# Reshaping a minibinder against shikimate kinase

The site on shikimate kinase poses a mixed chemical problem. Nonpolar side chains that favor burial lie among charged groups and loop backbone, which need polar partners once water is displaced. A binder has to satisfy both.

Target sequence: MMIENLVLIGMPGAGKSTIGVLVAKALNMSFIDTDLLIQKKENKLLQEIIEEKGIKEFLDIEAEVILGLDAANTVVATGGSVILRDKAMEHLKEKGLIIYLNLSYKEIEKRLYNIKTRGIAMDNNKSLLQVYKERIPLYEKYADKVILCSGKGIEDIVMEITALWKKAQ

Starting binder, 66 residues in three helices: QDEFEEAYRSFETLIKKLKEKGDGKNKKFIAFLEKFLAKYEKSKDDAEREEALKDLFIFFEIYFIR

The predicted pose of the binder on its target:
Amino acid sequence: MMIENLVLIGMPGAGKSTIGVLVAKALNMSFIDTDLLIQKKENKLLQEIIEEKGIKEFLDIEAEVILGLDAANTVVATGGSVILRDKAMEHLKEKGLIIYLNLSYKEIEKRLYNIKTRGIAMDNNKSLLQVYKERIPLYEKYADKVILCSGKGIEDIVMEITALWKKAQ
Amino acid sequence: QDEFEEAYRSFETLIKKLKEKGDGKNKKFIAFLEKFLAKYEKSKDDAEREEALKDLFIFFEIYFIR
């Protein structure tokens, strides 16, 4: 099986889209953020989609977009919930090297605390910890490679990913 | 069991804090939280409560982060 795509998975806050753009530039690859494909398909912001259709239908739409994806020589940045639909992940694995960007719980908590909510989510640590613990086995299940991102600068993470990609070729 | 009661109370507190700010930015999130909390309260067992908590995080993730 030829590996044609590089796929980034991981918790929200892991930097999948930012790291993905930098990796695509470094490797002369195309870049796709699946969130942008979802918005293009629905002609709406993700926020509007989930408000109008709810979580279950959002996750189904996310999976449908991924099942229709036929890319080559492309870095694919995914949403943190992508691993909740097995068919979508199996499709990505067919031609993709799946790289899990792992962050410690403390680093995820720190990054999510200061995003957009201005501290509103401070009391949500049990929900976040529970989701973190439930998602980690799924990310590990689907991953071909794991990058330990905690304590590393973005440039070091990009270099690690490019090295893994070159070895897989 | 006590873990799920703590989660319930933390979301009640969150709703209260969001309403106290009164800045209007979070009206739709507050409406979602209230619907979610009602569903959580009606949950029959811990499996349904866990599923509800995962759904809340997914909503938060998509609404505020993604």

All structures and binding outcomes here were predicted by computation, not measured. Each design added several mutations to the working design, the best so far, so no single mutation's effect was isolated. Mutated positions always belong to the binder.

## Design 1: F11Y/K25R/E50K/I62V

In helix 3, E50 sat near the like-charged target E134, and I62 rested against target L46, I50 and F58. F11 in helix 1 only grazed the target, and loop residue K25 had no steady partner.

Predicted binding was essentially preserved, and the starting binder remained the working design. Y11 hydrogen-bonded to target S127, and V62 kept the nonpolar contacts. K50 formed a salt bridge with target E134, but binder K54 lost its own, so the changes may have cancelled.

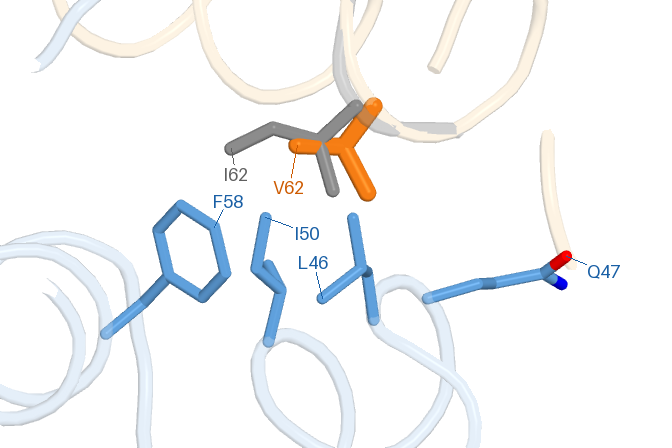
I62V beside target L46, Q47, I50 and F58, with the old side chain gray, the new one orange and target residues blue. Throughout, dashed lines are the polar contacts of just the one model drawn; the discussion ignores those that don't recur across predictions.

## Design 2: N26W/F57Y/F60L/I62M

F57 in helix 3 lay among target P12, L112, L128 and V131, while I62 occupied its nonpolar patch. N26 and F60 contributed little contact.

Set against the working design, this variant was predicted to bind far worse, and no reliable complex emerged. Burying a hydroxyl at 57 or losing the compact branched shape at 62 might have been costly.

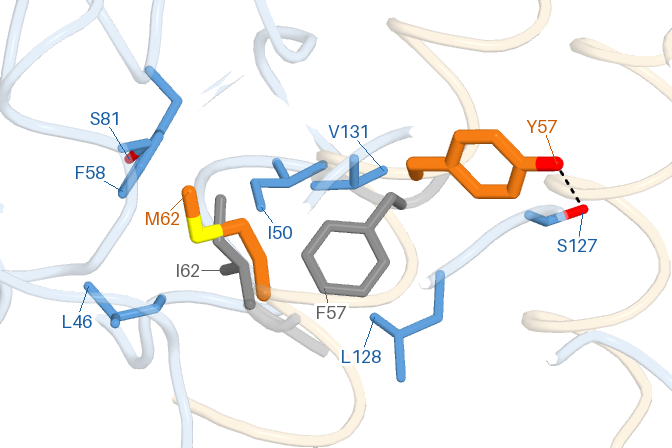
F57Y and I62M with target L46, I50, F58, L128 and V131.

## Design 3: F4Y/L14F/F32I/F36L

L14 in helix 1 touched target I120. The three phenylalanines, in helices 1 and 2, had no lasting target contacts.

The set was a predicted gain for binding and became the working design. F14 spread across target T117, I120 and M122, while Y4 reached target Q130, I32 met E51 and L36 met I55. The broader packing probably outweighed losses elsewhere, including the salt bridge from binder E6 to target K126.

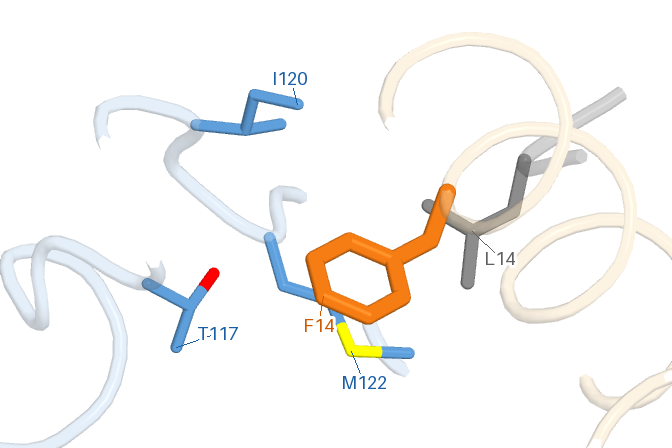
L14F beside target T117, I120 and M122.

## Design 4: E6D/F11M/K28R/I62F

E6 leaned on target K126, F11 on M122 and S127, K28 on E51, and I62 on I50 and F58.

Judged against the working design, the predicted hold was far looser, with no dependable pose. Both charge types were conserved, so a rigid ring crowding position 62, or the ring lost at 11, seemed likelier causes.

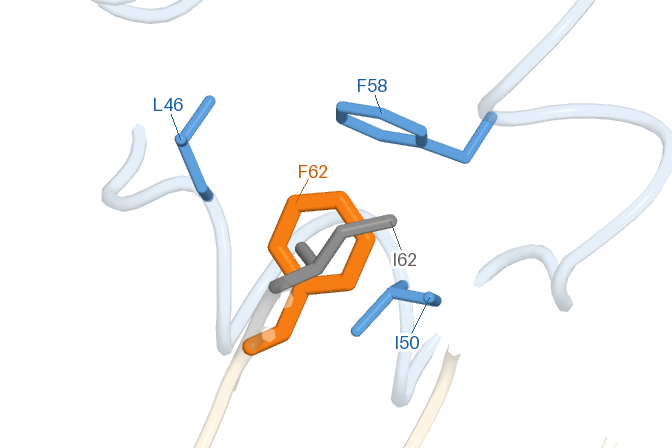
I62F beside target L46, I50 and F58.

## Design 5: Y4L/F14G/F57L/F59R

Four aromatic residues were replaced. Y4 had touched target Q130, F14 the loop around I120, F57 the group of P12, L128 and V131, and F59 both I50 and I55.

These mutations made the predicted interaction much weaker. L4 kept its contact, but G14 hardly reached the loop, L57 lost target P12, and R59 gave up I55 while bonding to the backbone of I50. That hydrogen bond apparently could not replace so much nonpolar surface.

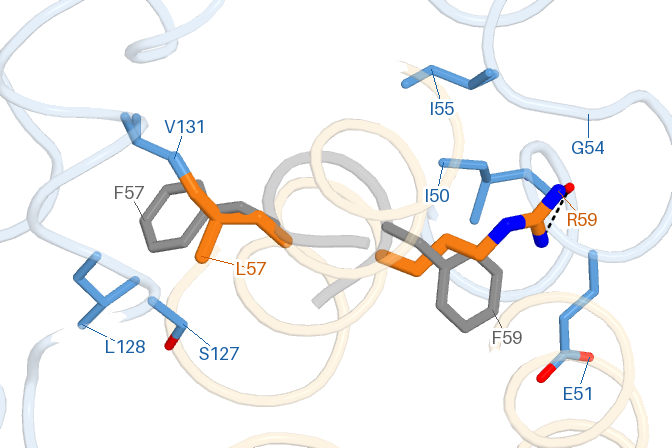
F57L and F59R with target I50, I55, L128 and V131.

## Design 6: K21G/K54H/F57M/R66S

The terminal R66 formed salt bridges with target D35 and E62 and a hydrogen bond with S81. K21 lay against target I120, K54 paired with E134, and F57 sat beside L128 and V131.

Predicted binding was severely impaired, and the binder could not be placed with confidence. Serine has neither arginine's reach nor its charge, so the acidic pair plausibly lost its partner.

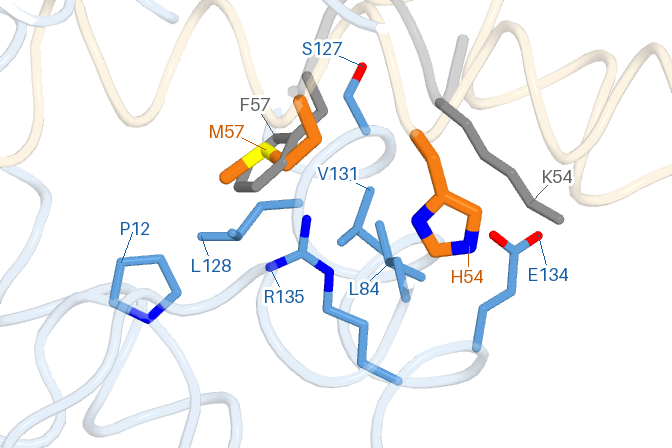
F57M and K54H with target P12, L128, V131 and E134.

## Design 7: E6A/E50K/F60Y/F64Q

E6 contacted target K126, and E50 lay beside E134 with a backbone hydrogen bond to Q130. In helix 3, F60 covered target M122, and F64 met T117 and R118.

The variant's modelled binding proved far inferior to the working design's. Yet K50 gained a salt bridge to target E134, Y60 and Q64 hydrogen-bonded to T117, and A6 still touched K126. These contacts did not explain the drop.

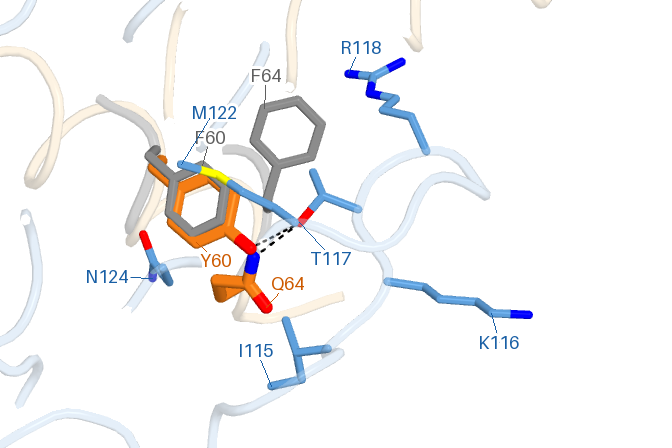
F64Q and F60Y with target I115, T117, R118 and M122.

## Design 8: A7E/F59K/I62P/F64W

A7 in helix 1 nestled against target K126 and S127. F59 and I62 shared target I50, and F64 bordered T117 and R118.

This was a large predicted loss for binding, leaving no credible arrangement of the complex. Proline, which lacks a backbone NH, may have disrupted helix 3, while lysine put a charge where a nonpolar ring had been.

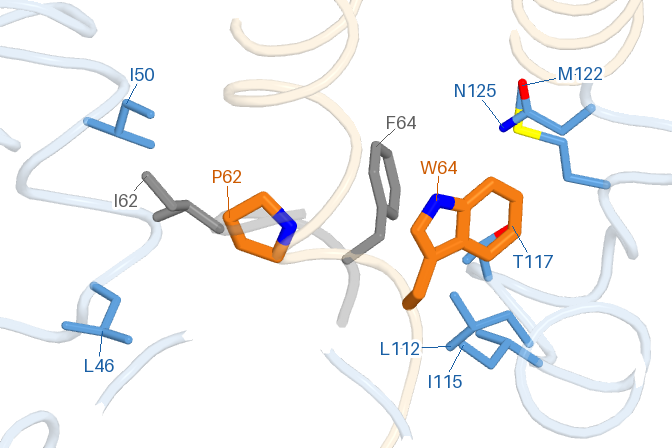
F64W and I62P, laid onto the earlier pose, with target L46, I50, I115 and T117.

## Design 9: S10E/K21R/F57W/F60Y

S10 in helix 1 hydrogen-bonded to the backbone of target N124. K21 touched target I120, F57 touched P12, L128 and V131, and F60 touched M122.

The predicted hold was firmer, and this became the working design. E10 hydrogen-bonded to the backbone of target N125, K126 and S127, and to the S127 side chain. A carboxylate suits such a helix start, where NH groups lack partners. W57 packed against target L112, S127, L128 and V131, probably filling that space more fully. R21 and Y60 kept their predecessors' contacts.

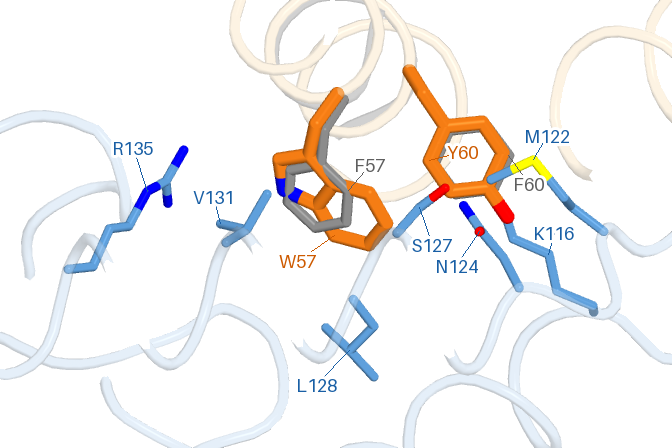
F57W and F60Y with target M122, S127, L128 and V131.

## Design 10: L18F/I32R/W57I/Y63N

L18 touched target I120, I32 touched E51, and W57 lay against L112, L128 and their neighbors. Y63 in helix 3 packed and hydrogen-bonded with target Q47 and E51.

Relative to the working design, the predicted interaction was weaker. I57 reached only target Q130 and V131, and N63 switched to T117 and R118. New contacts from F18 to target R118 and from R32 to the E51 backbone apparently did not offset the lost aromatic packing.

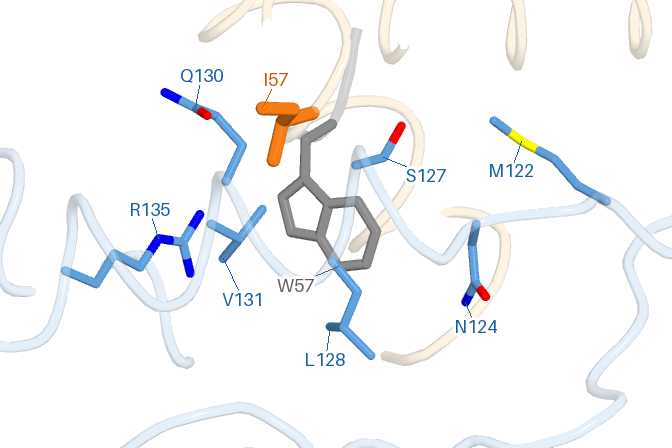
W57I beside target L128, Q130 and V131.

## Design 11: A7L/F11V/D55K/I65M

A7 and F11 flanked target S127. In helix 3, D55 touched target I55, and I65 touched L112.

Binding was predicted to be badly impaired, and the pose was unresolved. Leucine may have been too bulky for the close approach at 7, and valine too short to reach target M122.

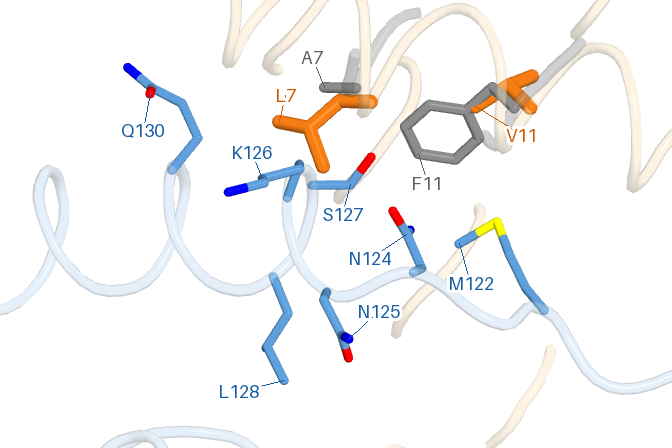
A7L and F11V, laid onto the earlier pose, with target M122, K126 and S127.

## Design 12: E3D/E10N/D55L/Y63N

E3 paired with target K133, and E10 capped the helix beginning at N125. D55 met target I55, and Y63 bonded to Q47 and E51.

Against the working design, predicted binding was far inferior. D3 switched to target K126 and L55 kept its contact, but N63 lost E51 and N10 retained a hydrogen bond only to the K126 backbone. The shorter, neutral amide probably made a poorer cap.

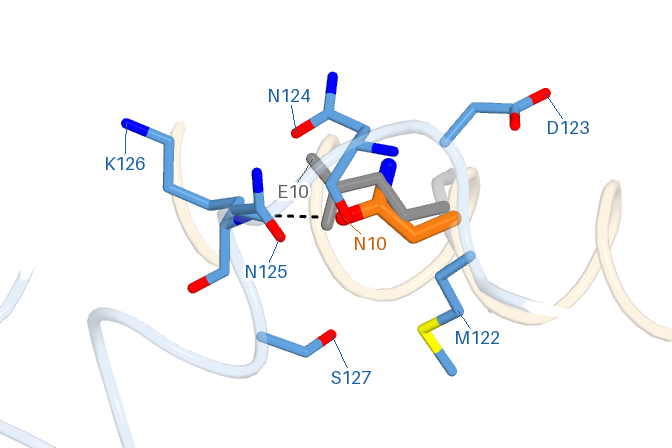
E10N beside target N124, N125, K126 and S127.

## Design 13: R21V/E50N/K54N/R66H

R21 rested on target I120, E50 and K54 both touched E134, and R66 bridged D35 and E62.

The combination was a heavy predicted loss for binding. V21 kept its contact and N50 hydrogen-bonded to target E134, but N54 withdrew and H66 merely brushed D35. Histidine, short and mostly neutral, was likely unable to sustain arginine's network.

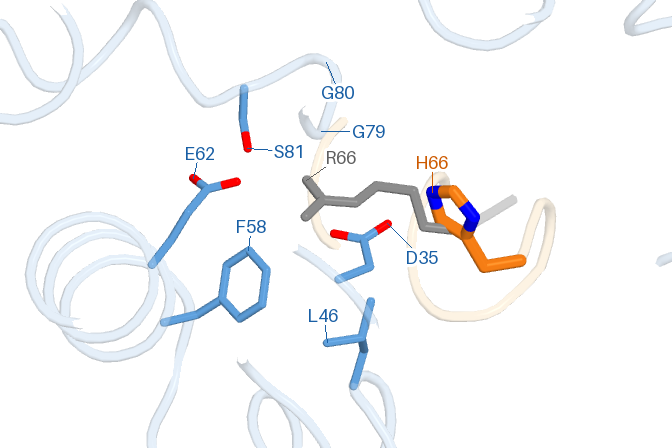
R66H with target D35, E62, G79 and S81.

## Design 14: A7M/E50K/K54H/F59L

A7 made a backbone hydrogen bond with target S127, E50 and K54 adjoined E134, and F59 spanned I50 and I55.

The modelled hold was looser than the working design's. M7 lost that hydrogen bond, and L59 lost target I55. H54 bonded to target E134, which K50 scarcely reached. Extra bulk at 7 may have shifted helix 1, since binder F11 also left target S127.

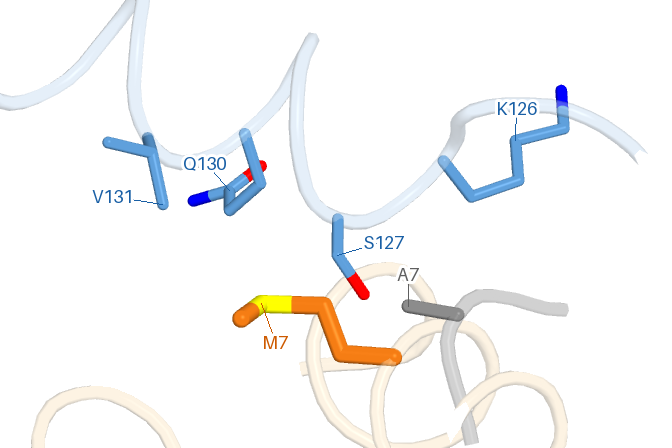
A7M beside target K126, S127 and Q130.

## Design 15: K28H/W57L/I62W/R66Y

K28 touched target E51, W57 and I62 occupied their nonpolar patches, and R66 engaged D35 and E62.

These mutations made the predicted interaction far weaker, and no trustworthy pose was found. Shrinking 57, enlarging 62 and neutralizing 66 could each have contributed.

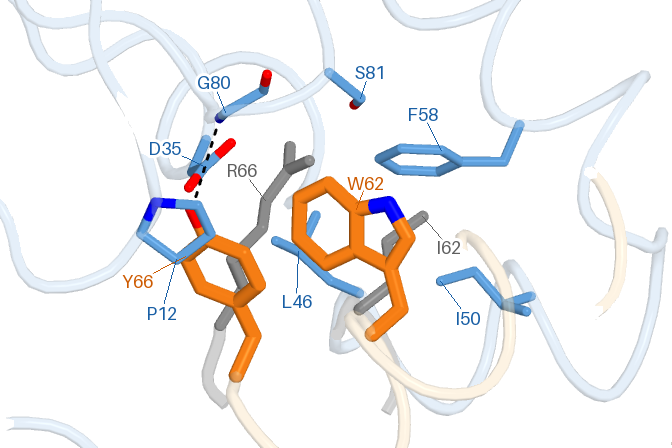
R66Y and I62W with target D35, L46, I50 and F58.

## Design 16: F11Y/F59E/I62F/R66K

F11 lay on target M122 and S127, F59 and I62 on the patch around I50, and R66 between D35 and E62.

Predicted binding was greatly impaired, and the binder adopted a different pose. E59 paired with target R118 and F62 moved beside L112, while Y11 and K66 made only glancing contact. Keeping a positive charge at 66 was not enough to hold the original arrangement amid these changes.

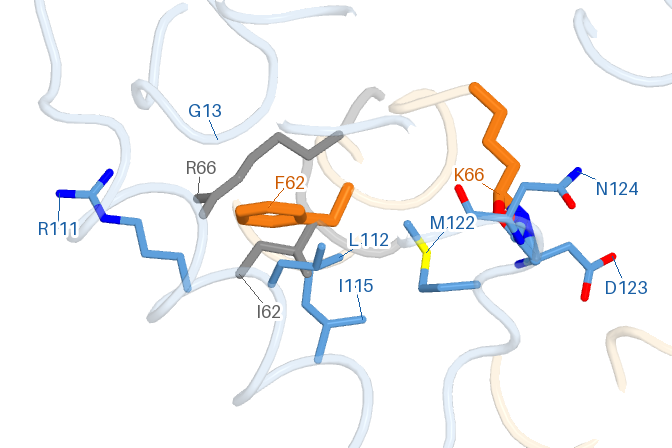
R66K and I62F, with the old binder laid onto the new pose, and target G13, R111, L112 and I115.

## What the target wants

Design 9 was the best overall, combining F4Y/L14F/F32I/F36L with S10E/K21R/F57W/F60Y. It had a confidently modelled interface and was predicted to bind far better than the starting binder.

Final sequence: QDEYEEAYREFETFIKKLKERGDGKNKKFIAILEKLLAKYEKSKDDAEREEALKDLWIFYEIYFIR

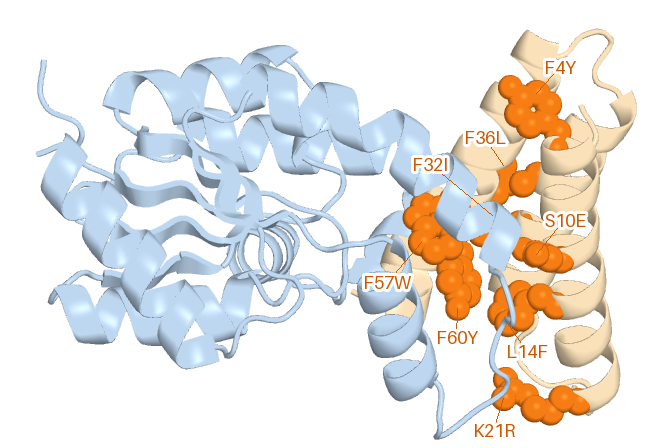
The final complex, with the target pale blue, the binder pale orange and side chains changed from the start as orange spheres.

With the caveat that mutations came in groups, the predictions favored a helix 1 with a small residue at 7, glutamate at 10 to cap the target helix at N125 to S127, and phenylalanines at 11 and 14 against target M122. Helix 2 added aliphatic contacts from 32 and 36.

In helix 3 they favored tryptophan at 57 against target L128 and V131, phenylalanine at 59 across I50 and I55, a compact branched residue at 62, and tyrosine at 63 beside E51. The final residue was best left as arginine, since every design that replaced this partner of target D35 and E62 was predicted to bind far worse.

The predictions disfavored bulk at 7 or 62, smaller side chains at 14 or 57, and charge at 59. Extra hydrogen bonds or salt bridges did not help when they came with lost nonpolar packing.